# Reshaping a minibinder, side chain by side chain

Our target was a DUF4154 domain-containing protein from Crocinitomicaceae.

Target sequence: MDPEVTQMKDTRSPVKAMYLYNFATLIDWPSEYRKGNFVIGVYGNKEGVYDNLKSKFEGKDIGSQEIVVKNYTSASQISKAHILYVTPRSSAQVGSLNSQFKGKSTLIVSEKSGHLSKGAAINFVVKGTSQKFEINKGNAKKHKLVIADRLLKLASNVVE

Starting binder: SDEEKKKLMKKYAKEIKELLNKYFPNDPILREMAGLYVAGAKYEAKKGNYDDALDFYEEALKVLKVYIEN

Predicted starting complex, target first:
């Protein structure tokens, strides 16, 4: 008998990593963000999302750009990031990170109730037991990000 | 009832497999994503959490249907 068949697996971390990849493919960045690598940053602690991004997606392409996965433990480490996933342990920093990236085109992805109002464009939520997400179109627009209709339809909630 | 929920889970699992094979035979990323939801569903069903298992199956179906329609 294979004991791994009966053991619990964390399905939320791999699903969140898959969604972060989908955001990268279903959102358009402005032209100045289309050179060099496509940077997916994890702000806070390394956890299952970081590990899944590294193992599944680092080195894959978004158009002509190669995905690079970075972990940041302070805001001063971040030069240019297309996506910044803020871990739940670092959720208190979403507002200050949003202020730091004012006028830039970083997609801030949070995971805390109410954080679309703190400047995140996308917030991971759990409704029932499965992993879902909600979108604030206004916040995305402020960062010159264009969200594909398919991504809007995948969201559990869309705020204008 | 638990029996109705188990029957629905089987129906959903079959539908997910059929949609993947019909519409996404060569999409390894979408197939992995659906597979993760199915794995979550199976884990919850094994624990007797049938409502939670159904939620996982329903989310997988939502994702597939949105990709089919868009």
């Amino acid at each position: 008998m294979d004991p791994e068949v009966t053991q619990m697996k964390d399905t939320r971390s791999p699903v969140k990593a898959m969604y972060l990849y989908n955001f990268a493919t279903l959102i358009d960045w402005p032209s100045e963000y289309r050179k060099g690598n496509f940077v997916i940053g994890v702000y806070g602690n390394k956890e299952g999302v970081y590990d899944n991004l590294k193992s599944k997606f680092e080195g894959k392409d978004i158009g002509s750009q190669e995905i690079v996965v970075k972990n940041y433990t302070s805001a001063s480490q971040i030069s240019k990031a297309h996506i910044l996933y803020v871990t739940p342990r670092s959720s208190a920093q979403v507002g200050s990170l949003n202020s730091q990236f004012k006028g830039k085109s970083t997609l801030i992805v949070s995971e805390k109730s109410g954080h679309l109002s703190k400047g995140a464009a996308i917030n991971f939520v759990v409704k029932g037991t499965s992993q879902k997400f909600e979108i604030n179109k206004g916040n995305a627009k402020k960062h010159k990000l264009v969200i594909a209709d398919r991504l809007l339809k995948l969201a559990s909630n869309v705020v204008e | 009832s638990d029996e109705e929920k188990k029957k629905l889970m089987k129906k959903y699992a079959k539908e997910i497999k059929e949609l993947l094979n019909k519409y996404f035979p060569n999409d390894p990323i979408l197939r992995e994503m659906a597979g993760l939801y199915v794995a979550g569903a199976k884990y919850e069903a094994k624990k007797g959490n049938y409502d939670d298992a159904l939620d996982f199956y329903e989310e997988a179906l939502k994702v597939l249907k949105v990709y089919i329609e868009n």

Every structure and outcome here was predicted by computer, and none was checked by experiment.

## 1. Position 40

We begin with the binder's glycine 40 to glutamine, which weakened predicted binding. Gly40, in helix 2, had no steady target contact, and the variant could not be placed reliably, so contacts offered no explanation.

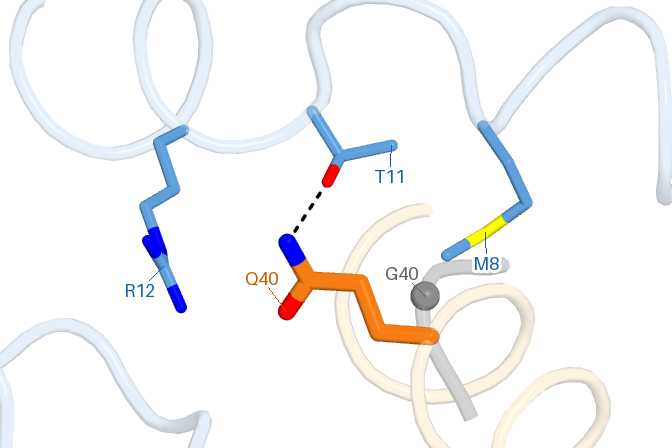
Glycine 40 to glutamine near target Met8 and Thr11, with the old side chain gray, the new one orange and target residues blue. Here and below, any dashes link polar atoms that lie close in one sampled model; the discussion ignores those that don't recur across predictions.

## 2. Position 29

Changing isoleucine 29 to aspartate scored far below the parent sequence. Ile29 had rested against the target's Tyr21, and the variant had no trustworthy pose. A charged carboxylate was probably a poor partner for that aromatic surface.

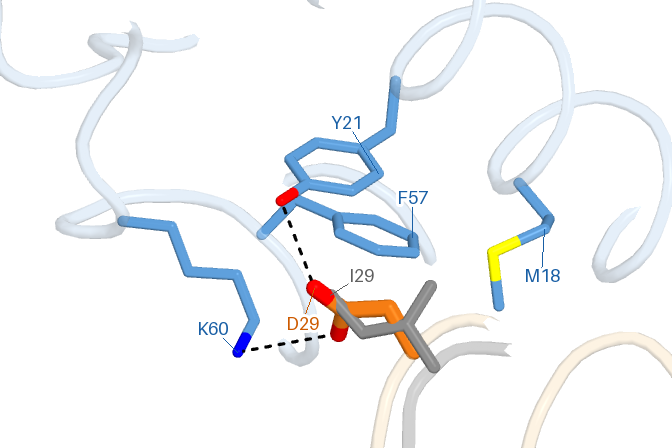
Isoleucine 29 to aspartate near target Tyr21 and Phe57.

## 3. Positions 32, 62 and 67

Next came glutamate 32 to glutamine, lysine 62 to alanine and tyrosine 67 to arginine. Predicted binding was much weaker. The original residues had, respectively, formed a salt bridge with target Lys56, gripped target Leu154 and hydrogen-bonded to target Asn22. With the new pose uncertain, no single change could be blamed.

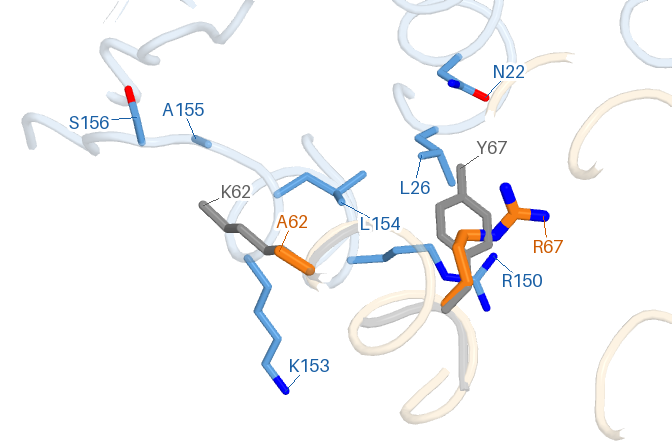
Tyrosine 67 to arginine and lysine 62 to alanine, overlaid on the earlier pose near target Asn22 and Leu154.

## 4. Positions 33, 56 and 66

Methionine 33 to phenylalanine, phenylalanine 56 to tyrosine and valine 66 to alanine together scored below the parent sequence. Met33 had nestled against target Met18 and Tyr19, Phe56 against target Thr129 and Ser130, and Val66 against the helix carrying target Leu154. No dependable pose emerged to show which mattered.

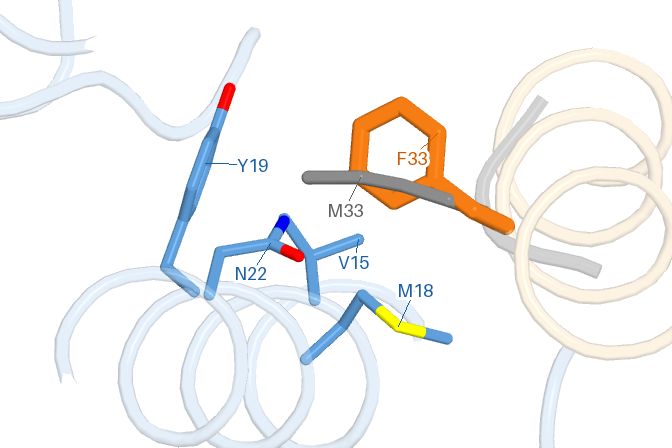
Methionine 33 to phenylalanine near target Met18 and Tyr19.

## 5. Positions 37, 59 and 67

With tyrosine 37 to leucine, glutamate 59 to lysine and tyrosine 67 to lysine, predicted binding became far weaker. Both tyrosines had donated or accepted hydrogen bonds, and Glu59 had paired with target Lys132. The pose was unresolved, but lysine facing lysine may have been repulsive.

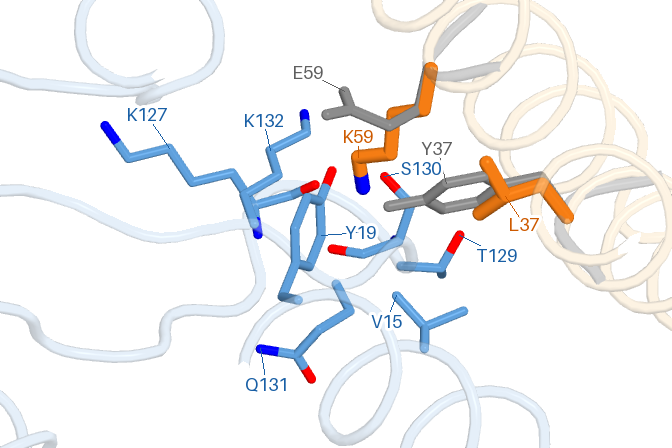
Tyrosine 37 to leucine and glutamate 59 to lysine, overlaid on the earlier pose near target Tyr19 and Lys132.

## 6. Positions 56, 62 and 63

This step combined phenylalanine 56 to valine, lysine 62 to glutamine and valine 63 to methionine, and scored far below the parent sequence. Phe56 had covered target Thr129 and Ser130, while the other two met target Leu154. The variant's placement was too uncertain to interpret.

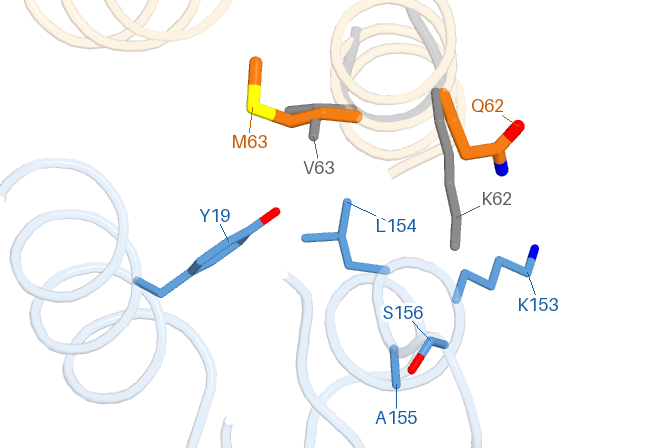
Lysine 62 to glutamine and valine 63 to methionine, overlaid on the earlier pose near target Leu154.

## 7. Positions 62, 63 and 70

Lysine 62 to glutamine, valine 63 to alanine and asparagine 70 to threonine left predicted binding much weaker, with no reliable pose. Asn70 had hydrogen-bonded to target Arg150 and Lys153, so all three changes may have disturbed the hold on one target helix.

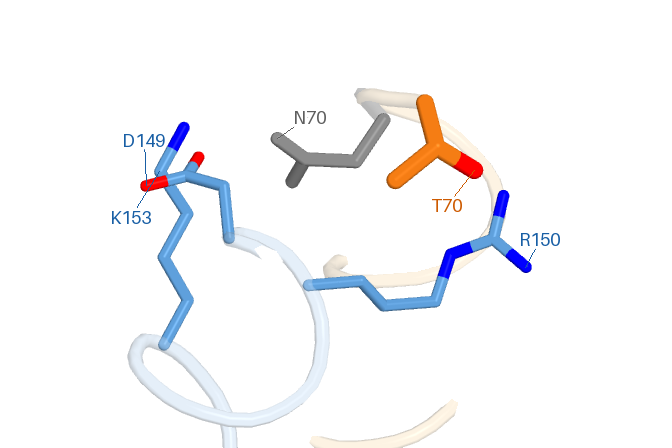
Asparagine 70 to threonine, overlaid on the earlier pose near target Arg150 and Lys153.

## 8. Positions 62, 66 and 67

Now take lysine 62 to leucine, valine 66 to alanine and tyrosine 67 to tryptophan. This variant scored far below the parent sequence and could not be positioned confidently. All three originals had touched target Leu154, and tryptophan lacks the hydroxyl that probably linked Tyr67 to target Asn22.

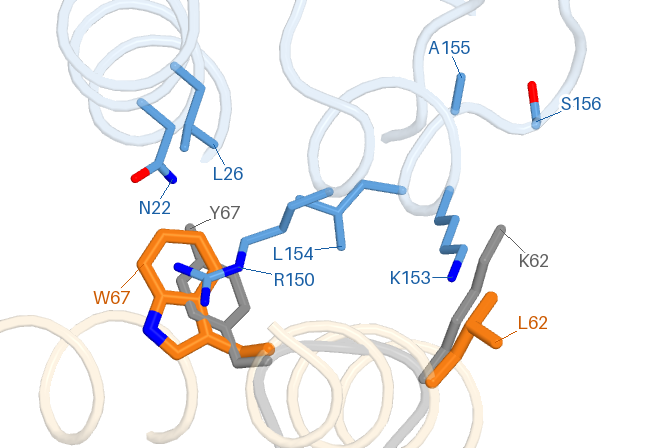
Tyrosine 67 to tryptophan and lysine 62 to leucine, overlaid on the earlier pose near target Asn22 and Leu154.

## 9. Positions 52, 55 and 59

After aspartate 52 to phenylalanine, aspartate 55 to asparagine and glutamate 59 to arginine, predicted binding was far weaker. Asp52 had met target Thr129, and the other two acids had formed salt bridges with target Lys132. The pose was doubtful, but losing both of that lysine's partners was plausibly costly.

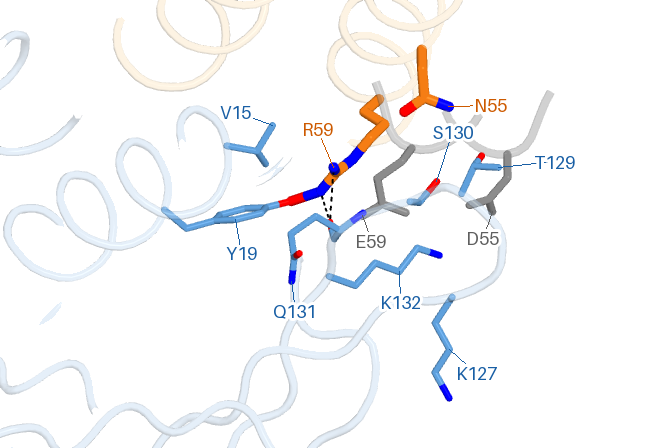
Glutamate 59 to arginine and aspartate 55 to asparagine near target Ser130 and Lys132.

## 10. Positions 40, 56 and 59

Glycine 40 to glutamine, phenylalanine 56 to histidine and glutamate 59 to glutamine gave stronger predicted binding, and this became the parent sequence. Gln40 reached target Met8 and hydrogen-bonded to target Thr11. His56 kept a ring against target Thr129 and Ser130 while adding hydrogen bonds to that threonine. Gln59 traded its salt bridge for a hydrogen bond to target Tyr19.

Remember that Gln40 alone had scored below the start. Its partners probably mattered, though we cannot divide the credit.

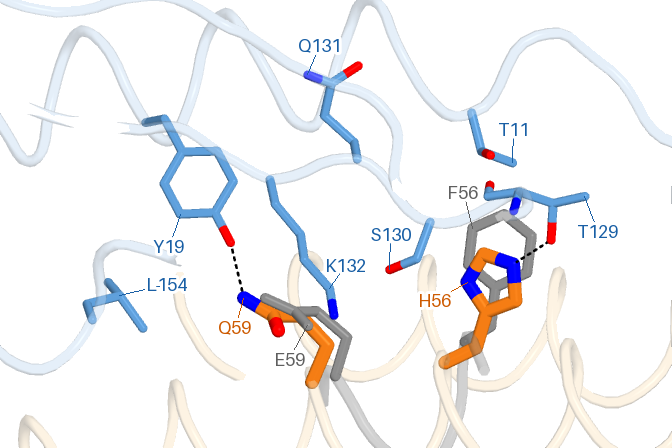
Glutamate 59 to glutamine and phenylalanine 56 to histidine near target Tyr19, Thr129 and Ser130.

## 11. Positions 29, 44 and 66

Isoleucine 29 to leucine, glutamate 44 to leucine and valine 66 to phenylalanine scored below the new parent sequence. Leu29 kept target Phe57 but lost target Tyr21, and Leu44 gave up a hydrogen bond to target Thr129. Phe66 newly reached target Leu26, which apparently did not compensate.

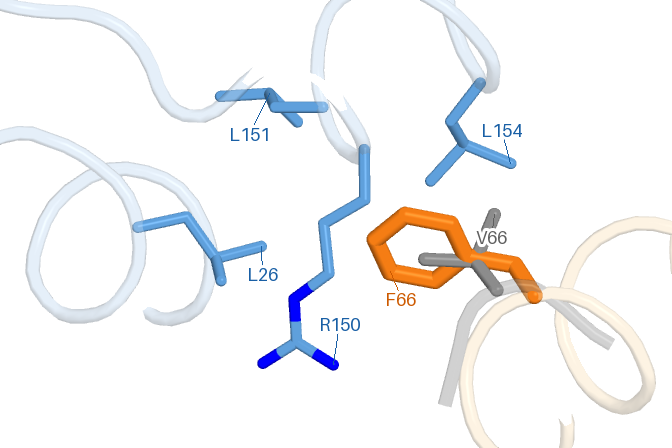
Valine 66 to phenylalanine near target Leu26, Arg150 and Leu154.

## 12. Position 66

Valine 66 to alanine, on its own, strengthened predicted binding and was carried forward. Valine had pressed against target Arg150 and Leu154, whereas alanine merely grazed the arginine. So why would less contact help? Perhaps the smaller residue let helix 3 settle more comfortably, though the contacts did not show this.

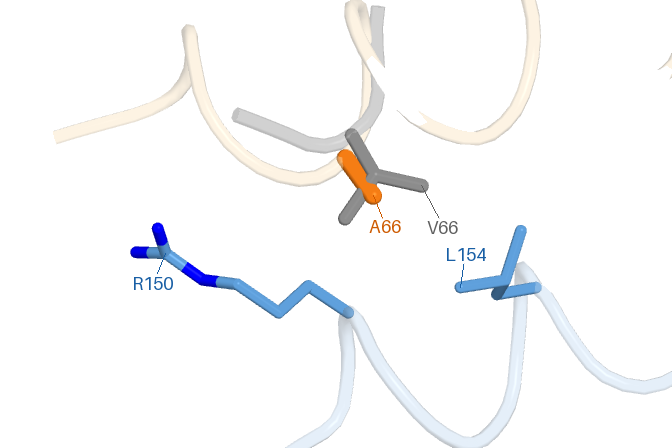
Valine 66 to alanine beside target Arg150 and Leu154.

## 13. Positions 36, 55 and 62

The next variant, with leucine 36 to isoleucine, aspartate 55 to glutamate and lysine 62 to proline, scored far below the parent sequence. Leu36 had lain along the target helix from Thr11 to Met18, Asp55 had paired with target Lys132, and Lys62 had bonded to target backbone. No reliable pose remained; proline, which lacks a backbone amide hydrogen, may have disrupted helix 3.

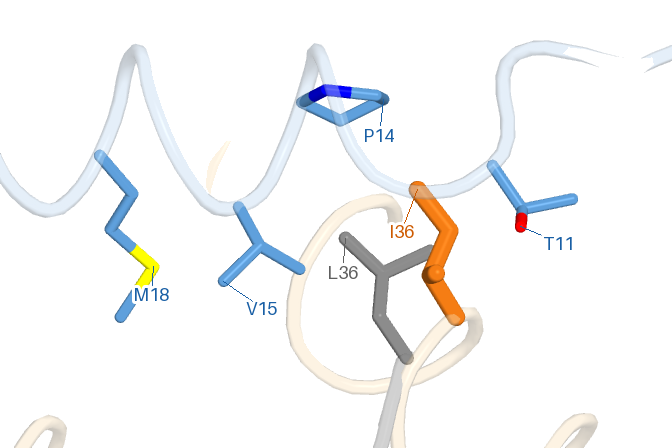
Leucine 36 to isoleucine near target Pro14, Val15 and Met18.

## 14. Positions 40, 43 and 66

Glutamine 40 to histidine, tyrosine 43 to phenylalanine and alanine 66 to leucine made predicted binding much weaker. Yet His40 firmed up contacts with target Met8 and Thr11, Phe43 still met that methionine, and Leu66 gained target Leu26. The contacts did not explain the loss, although bulk at 66 had again accompanied one.

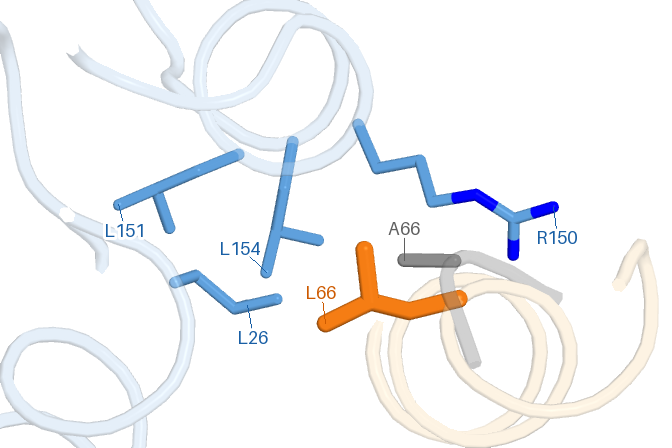
Alanine 66 to leucine near target Leu26 and Arg150.

## 15. Position 38

Valine 38 to isoleucine added just one carbon, and it scored far below the parent sequence. Neither residue steadily touched the target, and the binder's Glu32 even gained contact with target Lys56. The cause may have lain in the binder's own packing.

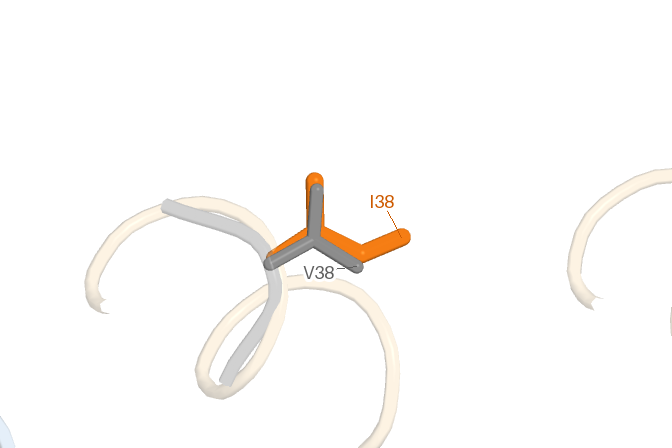
Valine 38 to isoleucine, with no target residue close enough to draw.

## 16. Positions 28, 37 and 63

With proline 28 to glutamate, tyrosine 37 to leucine and valine 63 to methionine, predicted binding was stronger, and all three were kept. Position 28 stayed clear of the target. Leu37 surrendered hydrogen bonds to target Tyr19 and Gln131 but lay against target Val15 and Met18. Met63 shifted from target Tyr19 and Leu154 to that same methionine, while the binder's Met33 gained target Tyr21 and Phe57.

This suggested a repacked hydrophobic center. Notice that Leu37 and Met63 had each appeared in weaker-scoring combinations, so context probably counted.

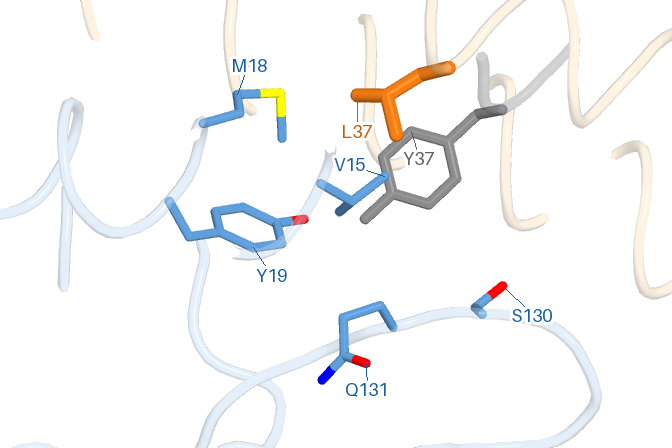
Tyrosine 37 to leucine near target Val15, Met18 and Tyr19.

## 17. Positions 7, 56 and 69

Lysine 7 to glutamate, histidine 56 to valine and glutamate 69 to aspartate scored far below the parent sequence. Position 7 had no steady target contact, and Asp69 lost only a faint one with target Arg150. Val56 lost the hydrogen bond to target Thr129 and hardly reached target Ser130, making it the likeliest cause.

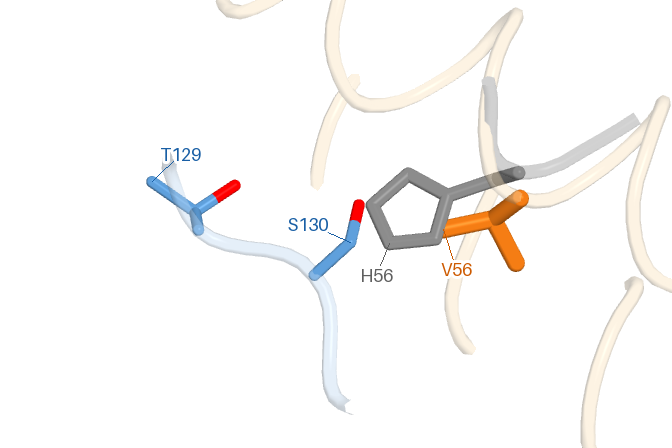
Histidine 56 to valine beside target Thr129 and Ser130.

## 18. Positions 29, 33 and 69

Isoleucine 29 to tyrosine, methionine 33 to leucine and glutamate 69 to leucine produced far weaker predicted binding. Tyr29 spread onto target Met18 and Asn22, Leu33 left target Tyr21 and Phe57 for Val15 and Tyr19, and Leu69 made no steady contact. Meanwhile, the binder's Leu37 lost target Val15 and Met18, so the rearrangement may have displaced useful packing.

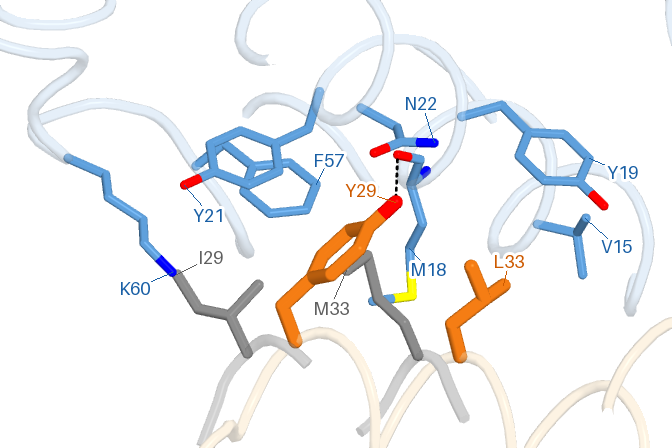
Isoleucine 29 to tyrosine and methionine 33 to leucine near target Met18, Tyr21 and Phe57.

## What the predictions favored

The best design came from step 16 and kept the changes from steps 10 and 12. It scored far above the start, with a confidently modelled interface.

Final binder: SDEEKKKLMKKYAKEIKELLNKYFPNDEILREMAGLLVAQAKYEAKKGNYDDALDHYEQALKMLKAYIEN

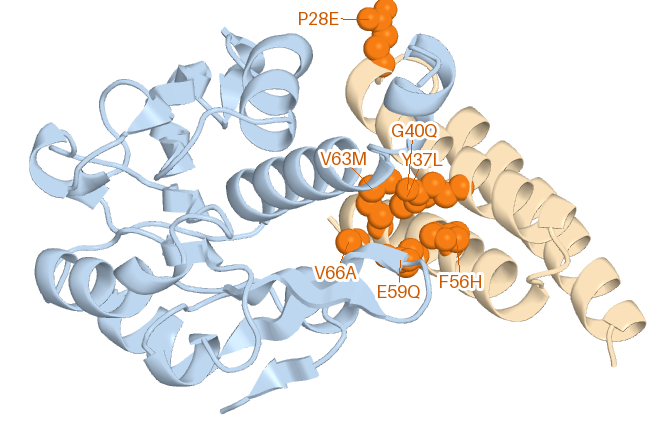
The final complex, with the target pale blue, the binder pale orange and side chains differing from the start as orange spheres.

So what did this target want? The predictions favored aliphatic side chains at the center: the binder's Ile29, Met33, Leu36, Leu37 and Met63 covered target Pro14, Val15, Met18, Tyr21 and Phe57.

Around that center, they favored polar partners. The binder's Gln40 hydrogen-bonded to target Thr11, His56 to target Thr129, and Gln59 to target Tyr19, Ser130 and Gln131, while Asp55 supplied an acid for target Lys132. Near the binder's end, they favored a small residue at 66 against target Arg150, and tyrosine at 67, bonding to target Asn22 and Thr25.

The clearest things to avoid were aspartate at 29 and isoleucine at 38, each tested alone. Positive charge at 59, valine at 56, bulk at 66 and replacements for Tyr67 were also disfavored, though only ever in combination with other changes.